User: A strand tyrosine, lying near a helix studded with valines, marks this site on a bacterial response regulator. I have a 73-residue minibinder for it.

The target is: MSDTKARLLLVDDEESFRTTLGKRLTERQYDVKSVGSGMEALDLLATTPIDVVILDIRMPGLSGIETLAEIRAKHLGVEVVLLTGHGDVPSAVEGMRLGAFDYLMKPYEIEGLLAKIEEAHAVKKEREERLRKAEERAQLDRLEKSMRF

The starting binder is: SKFRPRKGPLTNETEYKMIAAGRRLKKALRELGLDEEIPAAQVEFYDTAPQIPEEEIDDLADDMIERAREALQ

Folding the sequences together gives this model.
Amino acid sequence: MSDTKARLLLVDDEESFRTTLGKRLTERQYDVKSVGSGMEALDLLATTPIDVVILDIRMPGLSGIETLAEIRAKHLGVEVVLLTGHGDVPSAVEGMRLGAFDYLMKPYEIEGLLAKIEEAHAVKKEREERLRKAEERAQLDRLEKSMRF
Amino acid sequence: SKFRPRKGPLTNETEYKMIAAGRRLKKALRELGLDEEIPAAQVEFYDTAPQIPEEEIDDLADDMIERAREALQ
């Protein structure tokens, strides 16, 4: 974990975009999975560890906003970076309200996306470390109390 | 509320300002160790900001940050 890249899930209904971005992220050594719909994303998240979801807002069926809401309700440890269409600022605002980590408006520079991915991953790792230390402290406290009896 | 009501529709420029201020609020709460409060703060901020004048959006974020600091005392 300490020496691994973020585990990524790319969610976008446009296959050519999904394939192109997936290749660019894989070239940068990320562990990348990709799906074409919000429902497929939720199915994969139920069984596969993911650190950061890159989520296109505009999709048929379960929308990106609806998918984000489900991720935040069911997968609290997963951070979501939204991709929004040019000029679709209202969707970005709604996504931020629902707890997305951040957003990027298309078109974007790949370096900007990488920066958001790394920021989201760092926040996730920091939260996990705090939780691990709190559990270790609670176990030590329980052990110390049992040793006194 | 201590903020004036907005008149007229939101513009893209106002929405960009809302997001910038919301990012600043989230960062401040994280730096204060209030990560668990961030979801509720985001709901409050993004529900309120569209209803006030653009020039007061940063003041809303500042007010929410100050309230969070006071709660830690």

How do they meet?

Model: The binder's first helix lies against target Val89, Pro90, Ala92, Val93 and that tyrosine, Tyr103, and extends past Asp102 to Val123. Its second helix reaches target Met96, Arg97 and Arg130. All structures and outcomes here are computed, not measured, so real binding may differ.

User: Call the best design so far the parent. The first variant has the replacements N12D and E37P. Binder Asn12, in the first helix, grazes target Gly87 and Val89, while Glu37, in the second, has no lasting contact. Would the pair be expected to raise or lower binding?

Model: Raise it, most likely, so this becomes the parent. Asp12 only brushes Val89, but Pro37 rests against target Arg72 and Leu76, with a backbone hydrogen bond to Arg72. Binder Ile38 gains target Leu98, while binder Met18 slips from Val93. Proline's rigid ring may settle this stretch, though the two replacements cannot be credited separately.

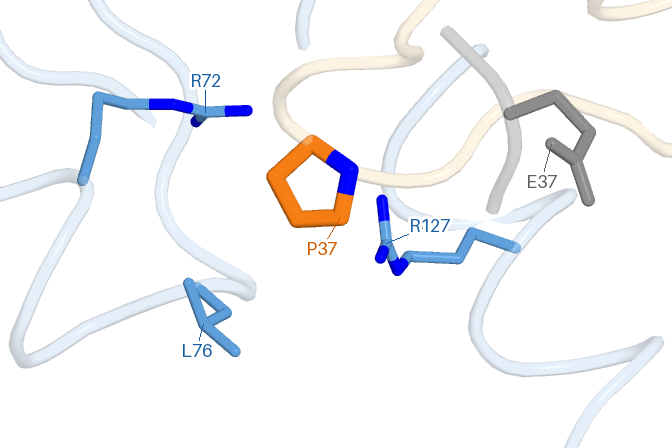
E37P near target Arg72, Leu76 and Arg127, with the old side chain gray, the new one orange and target residues blue. In every panel, a dashed line is a polar contact in that particular model; some don't hold up in repeat predictions, and the text doesn't count them.

User: Does P37Q, replacing that ring against Arg72 and Leu76, make the binder stick better in the model?

Model: No, it makes predicted binding worse. Gln37 finds no stable partner, and Ile38 loses Leu98, although binder Tyr16 picks up target Met105. A flexible side chain probably cannot hold the backbone as proline does.

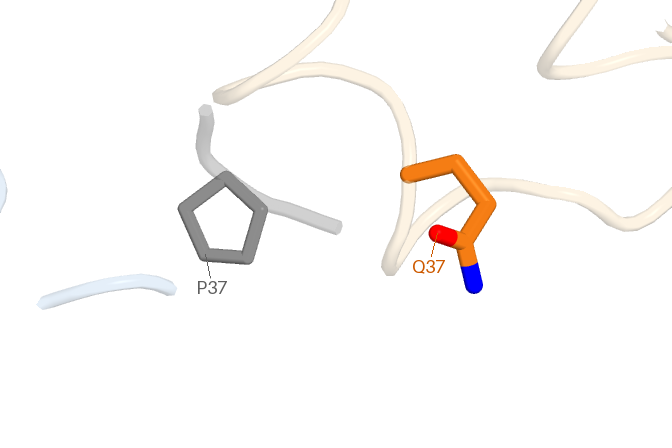
P37Q, with no target residue near enough to draw.

User: Is P37L, with leucine in place of the proline beside Arg72 and Leu76, predicted to be better, worse or the same as the parent?

Model: Much worse. The model cannot place this binder with confidence, so there are no contacts to interpret. Hydrophobicity alone apparently does not substitute for proline's shape.

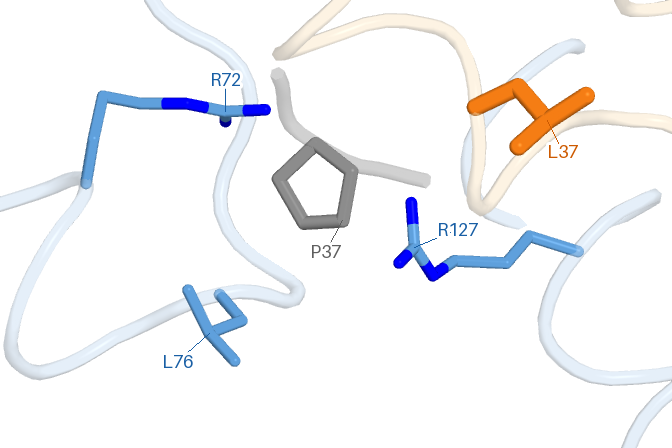
P37L overlaid near target Arg72, Leu76 and Arg127.

User: Any predicted binding penalty from P37H, which puts a different ring where proline meets those same residues?

Model: Yes, a penalty. His37 makes no consistent contact and Ile38 leaves Leu98. New contacts from binder Tyr16 to target Met105 and binder Ile19 to target Met96 do not compensate. Histidine's ring does not close onto the backbone, which may be what matters.

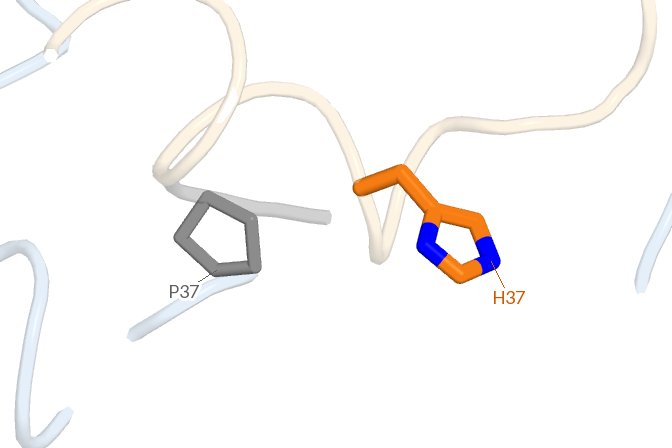
H replacing P in P37H, with no target residue within drawing range.

User: Binder Glu15, in the first helix, lies against target Val89 and Val93. Comment on whether E15K favors or disfavors predicted binding.

Model: It disfavors binding in the model. Lys15 touches the same valines, and Tyr16 gains Met105, so the contacts do not explain the drop. Reversing the charge still leaves a charged group on a nonpolar surface, and a positive one may suit it even less.

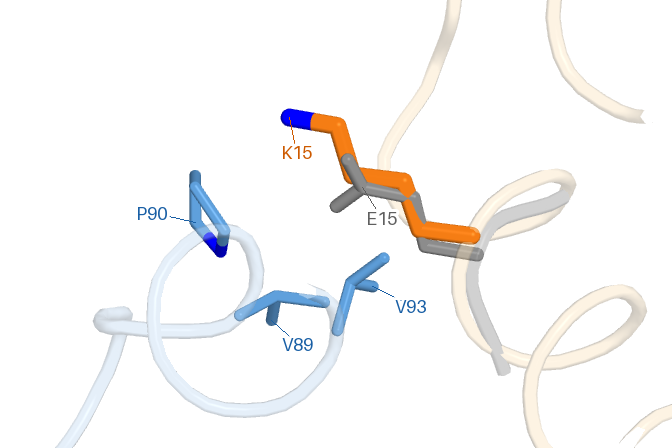
E15K beside target Val89, Pro90 and Val93.

User: What happens to predicted binding with P37D, where aspartate takes proline's place by Arg72 and Leu76?

Model: It likely goes down. Asp37 forms no salt bridge with Arg72, or any other persistent contact. Again Ile38 loses Leu98 and Tyr16 gains Met105. Every substitute falls short, suggesting that proline's backbone restraint counts for more than charge or bulk here.

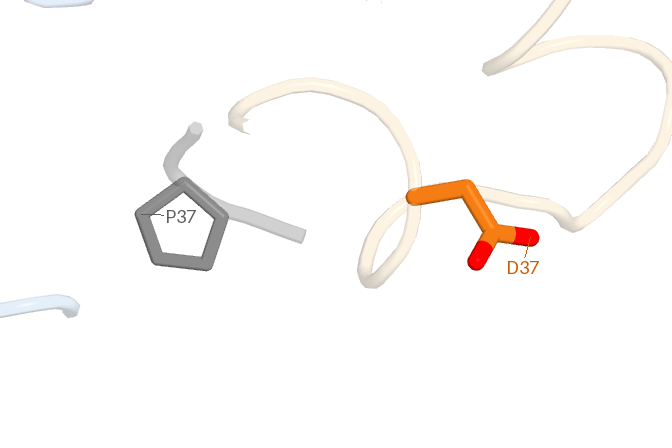
P37D, with no target residue close enough to show.

User: Binder Ile19, in the first helix, nestles against target Ala92, Val93 and Tyr103. Would I19G be expected to raise or lower binding?

Model: Lower it, most likely, and by a lot. No reliable bound arrangement emerges. Glycine removes the side chain that fills this hydrophobic patch, and it may also loosen the helix.

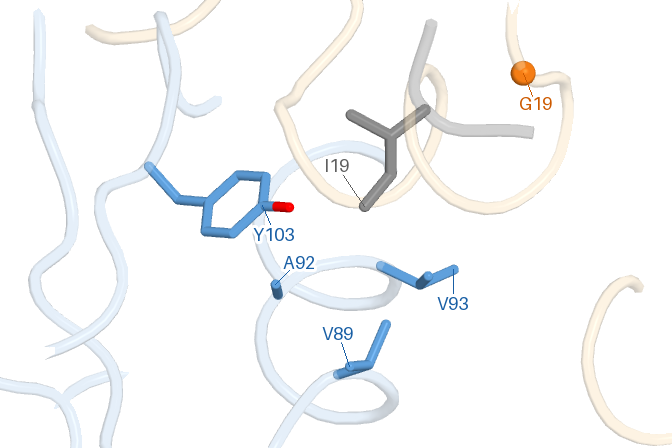
I19G overlaid near target Val89, Ala92, Val93 and Tyr103.

User: One turn along, binder Arg23 forms a salt bridge with target Asp102 but sits near the like charge of target Lys116. Does R23V improve predicted binding?

Model: No, it makes it far worse, and the binder's placement becomes uncertain. Valine has neither the reach nor the charge to pair with Asp102. That pairing probably outweighs any repulsion from Lys116.

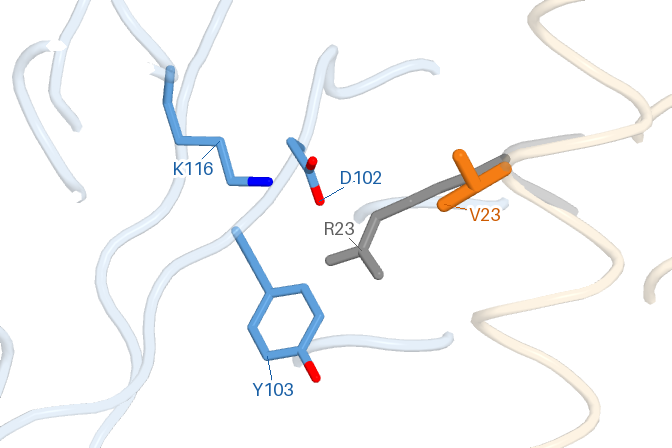
R23V overlaid near target Asp102, Tyr103 and Lys116.

User: Binder Arg30, in the first helix, leans on target Val123, and binder Asp47, in the second, has a salt bridge to target Arg97. Is R30N with D47Q predicted to be better, worse or the same?

Model: Far worse, with no trustworthy model of the complex. Asparagine lacks arginine's long aliphatic stem, and glutamine lacks aspartate's charge. Either loss could be responsible, or both.

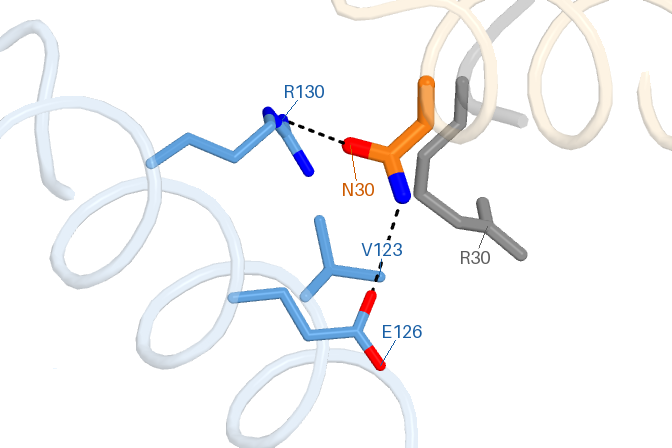
R30N near target Val123, Glu126 and Arg130.

User: Any predicted binding penalty from E15M, at the glutamate touching target Val89 and Val93?

Model: None; it's a large predicted bonus, and this is the new parent. Met15 keeps both valines and also reaches target Pro90. Methionine is long and flexible like glutamate and lysine, but uncharged, so it plausibly covers this greasy surface without the cost of stripping water from a charge.

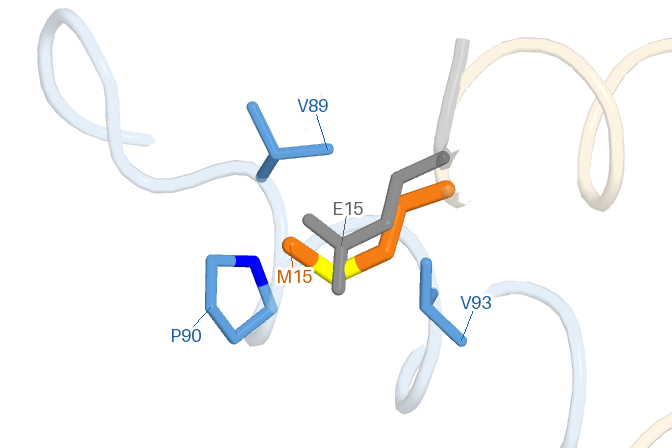
E15M beside target Val89, Pro90 and Val93.

User: Binder Tyr16, in the first helix, contacts target Val89. Binder Gln42, in the second, hydrogen bonds to the backbone of target Met96. Does Y16F with Q42A favor or disfavor predicted binding?

Model: It does neither, so the parent stays. Phe16 keeps Val89 and adds Met105, while Ala42 loses hold of the target. Binder Arg23 presses against Asp102, and binder Asp35 and Pro37 reach target Arg127, but Ile38 loses Leu98 and binder Tyr46 loses Val93. These shifts may cancel out, or simply matter little.

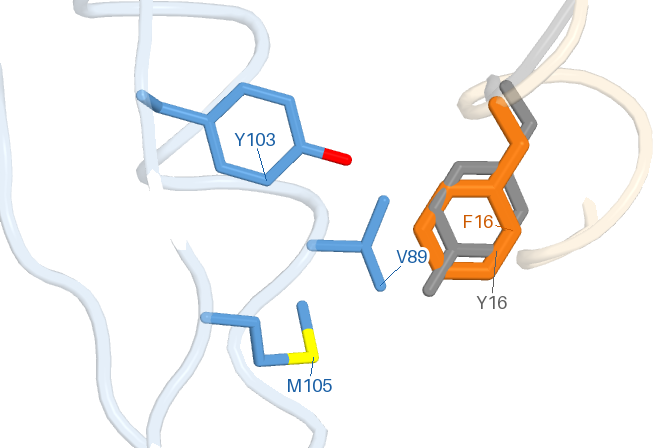
Y16F near target Val89, Tyr103 and Met105.

User: In the second helix, binder Asp35 has a salt bridge to target Arg130, and Ile38 sits against target Arg72 and Leu98. What happens to predicted binding with D35E and I38E?

Model: It likely falls steeply, and the model settles on no dependable position for the binder. Glu38 would bring a charge against a leucine, while the longer Glu35 could misalign the salt bridge. This variant cannot separate those explanations.

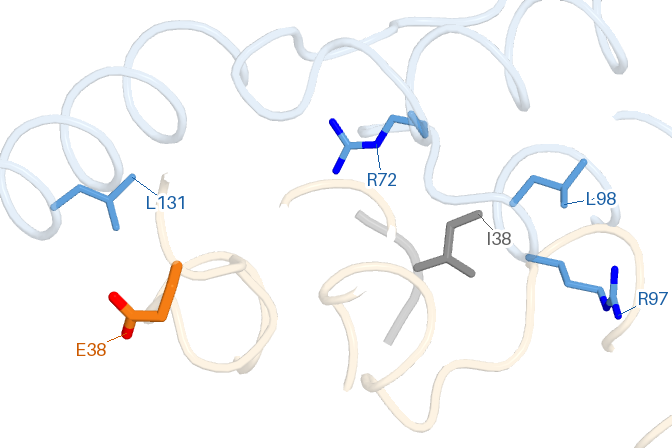
I38E overlaid near target Arg72, Arg97, Leu98 and Leu131.

User: Would Y16F alone, at the tyrosine touching Val89, be expected to raise or lower binding?

Model: Neither; it would likely leave binding unchanged, and the parent keeps tyrosine. Phe16 still meets Val89, so the ring seems to supply the contact, with the hydroxyl adding little.

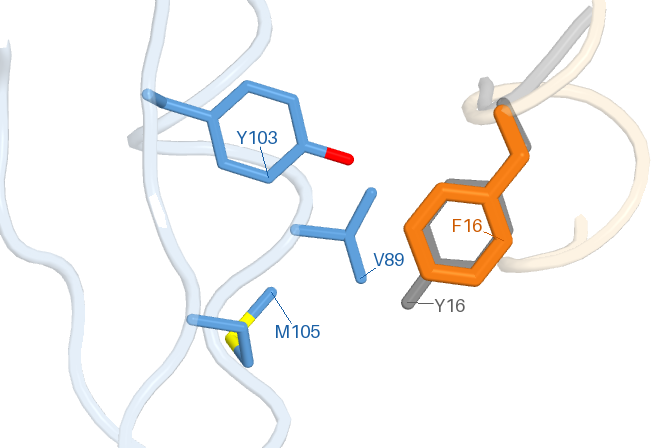
Y16F alone, beside target Val89, Tyr103 and Met105.

User: Does I19V, trimming the isoleucine against Ala92, Val93 and Tyr103, make the binder stick better in the model?

Model: No, predicted binding is much worse. Val19 retains Val93 and Tyr103 but no longer reaches Ala92, and closer contact between Arg23 and Asp102 does not rescue it. Valine is just one carbon smaller. Together with the glycine result, this suggests the patch needs isoleucine's full reach.

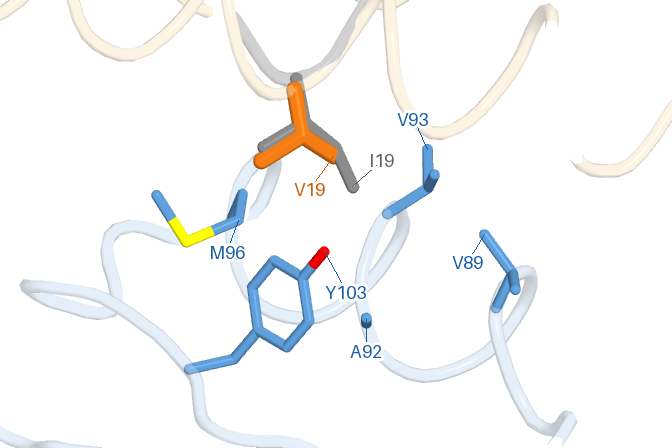
I19V among target Val89, Ala92, Val93, Met96 and Tyr103.

User: Binder Met18, in the first helix, only skims target Val93, and Ile38 touches Arg72 and Leu98. Is M18L with I38F predicted to be better, worse or the same?

Model: Considerably worse. Leu18 sits more firmly on Val93, and Phe38 contacts target Leu98 and Gly99 but not Arg72. Binder Gln42 loses its hydrogen bond to Met96, and Tyr46 loses Val93. The bulky ring may displace the second helix, although Leu18 could share the blame.

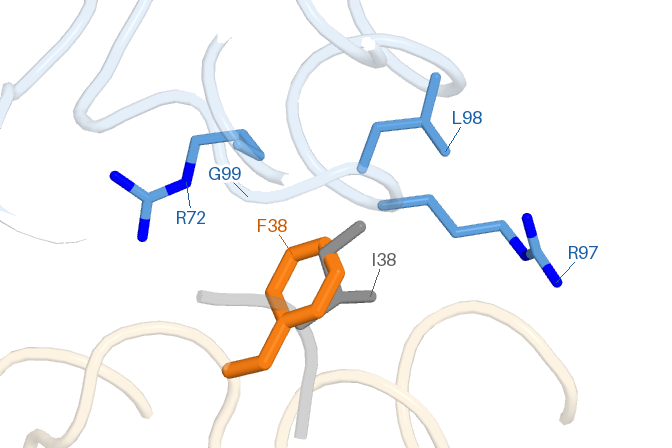
I38F near target Arg72, Arg97, Leu98 and Gly99.

User: Any predicted binding penalty from Q42A alone, at the glutamine bonded to Met96's backbone?

Model: None, and no bonus either, in the prediction, so the parent stands. Ala42 has no regular partner, and Ile38 drifts from Leu98. The hydrogen bond seems dispensable, perhaps because water can satisfy the same groups.

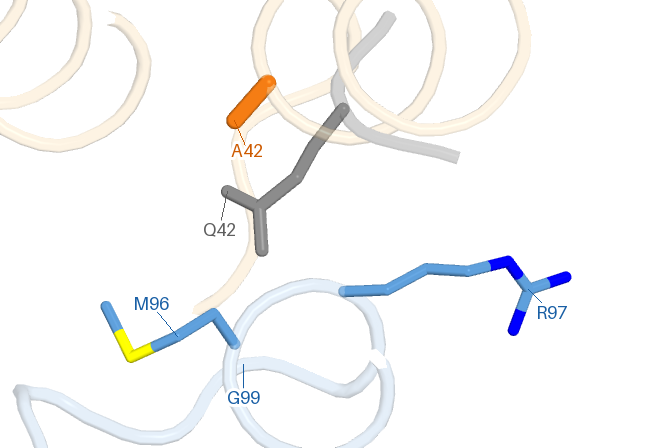
Q42A near target Met96, Arg97 and Gly99.

User: Take Q42A, again removing that bond to Met96, together with P50A. Binder Pro50, in the second helix, makes no sustained target contact. Does the pair favor or disfavor predicted binding?

Model: It strongly favors binding in the model, and becomes the parent. Ala42 lightly touches Met96 and Arg97, while Ala50 stays off the target. Asp35 gains contact with Arg127, but Pro37 loses Leu76 and Ile38 loses Leu98, so the contacts offer no clear explanation. Since Q42A alone is neutral, P50A appears to make the difference, though it may need Ala42 alongside it. Proline interrupts helical hydrogen bonding, so alanine may steady the helix bearing Tyr46 and Asp47.

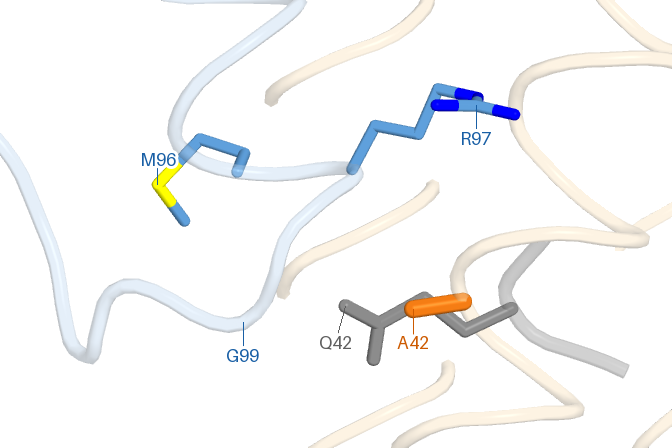
Q42A in the variant with P50A, near target Met96, Arg97 and Gly99.

User: Which design is best overall?

Model: That last one, carrying N12D, E15M, E37P, Q42A and P50A. It is predicted to bind far better than the start, with a confidently modelled interface.

Its sequence is: SKFRPRKGPLTDETMYKMIAAGRRLKKALRELGLDEPIPAAAVEFYDTAAQIPEEEIDDLADDMIERAREALQ

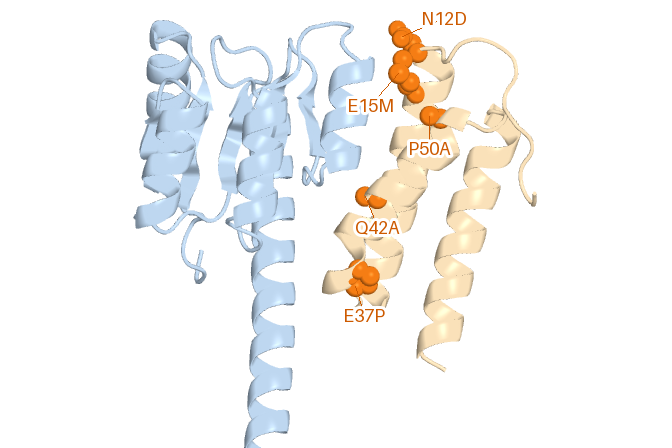
The final complex, with the target pale blue, the binder pale orange and side chains that differ from the start as orange spheres.

User: What does this target want from a binder?

Model: The predictions favor nonpolar side chains over target Val89, Pro90, Ala92, Val93 and Tyr103: methionine at binder position 15, isoleucine at 19, and either tyrosine or phenylalanine at 16. They also favor Arg23 pairing with target Asp102.

The final model is further supported by binder Lys26 bonding to the backbone of target Ala100 and Phe101, and binder Tyr46 covering target Val93, Met96 and Arg97, though neither is varied. Binder Arg30 on Val123, Asp35 with Arg130, Asp47 with Arg97, and Ile38 look worth keeping, but the evidence comes only from paired replacements.

Backbone shape seems to matter too, with proline favored at 37 and alanine at 50, the latter seen only alongside Ala42. The predictions argue against a charge at 15, a smaller side chain at 19, losing the long positive side chain at 23, or giving up Pro37.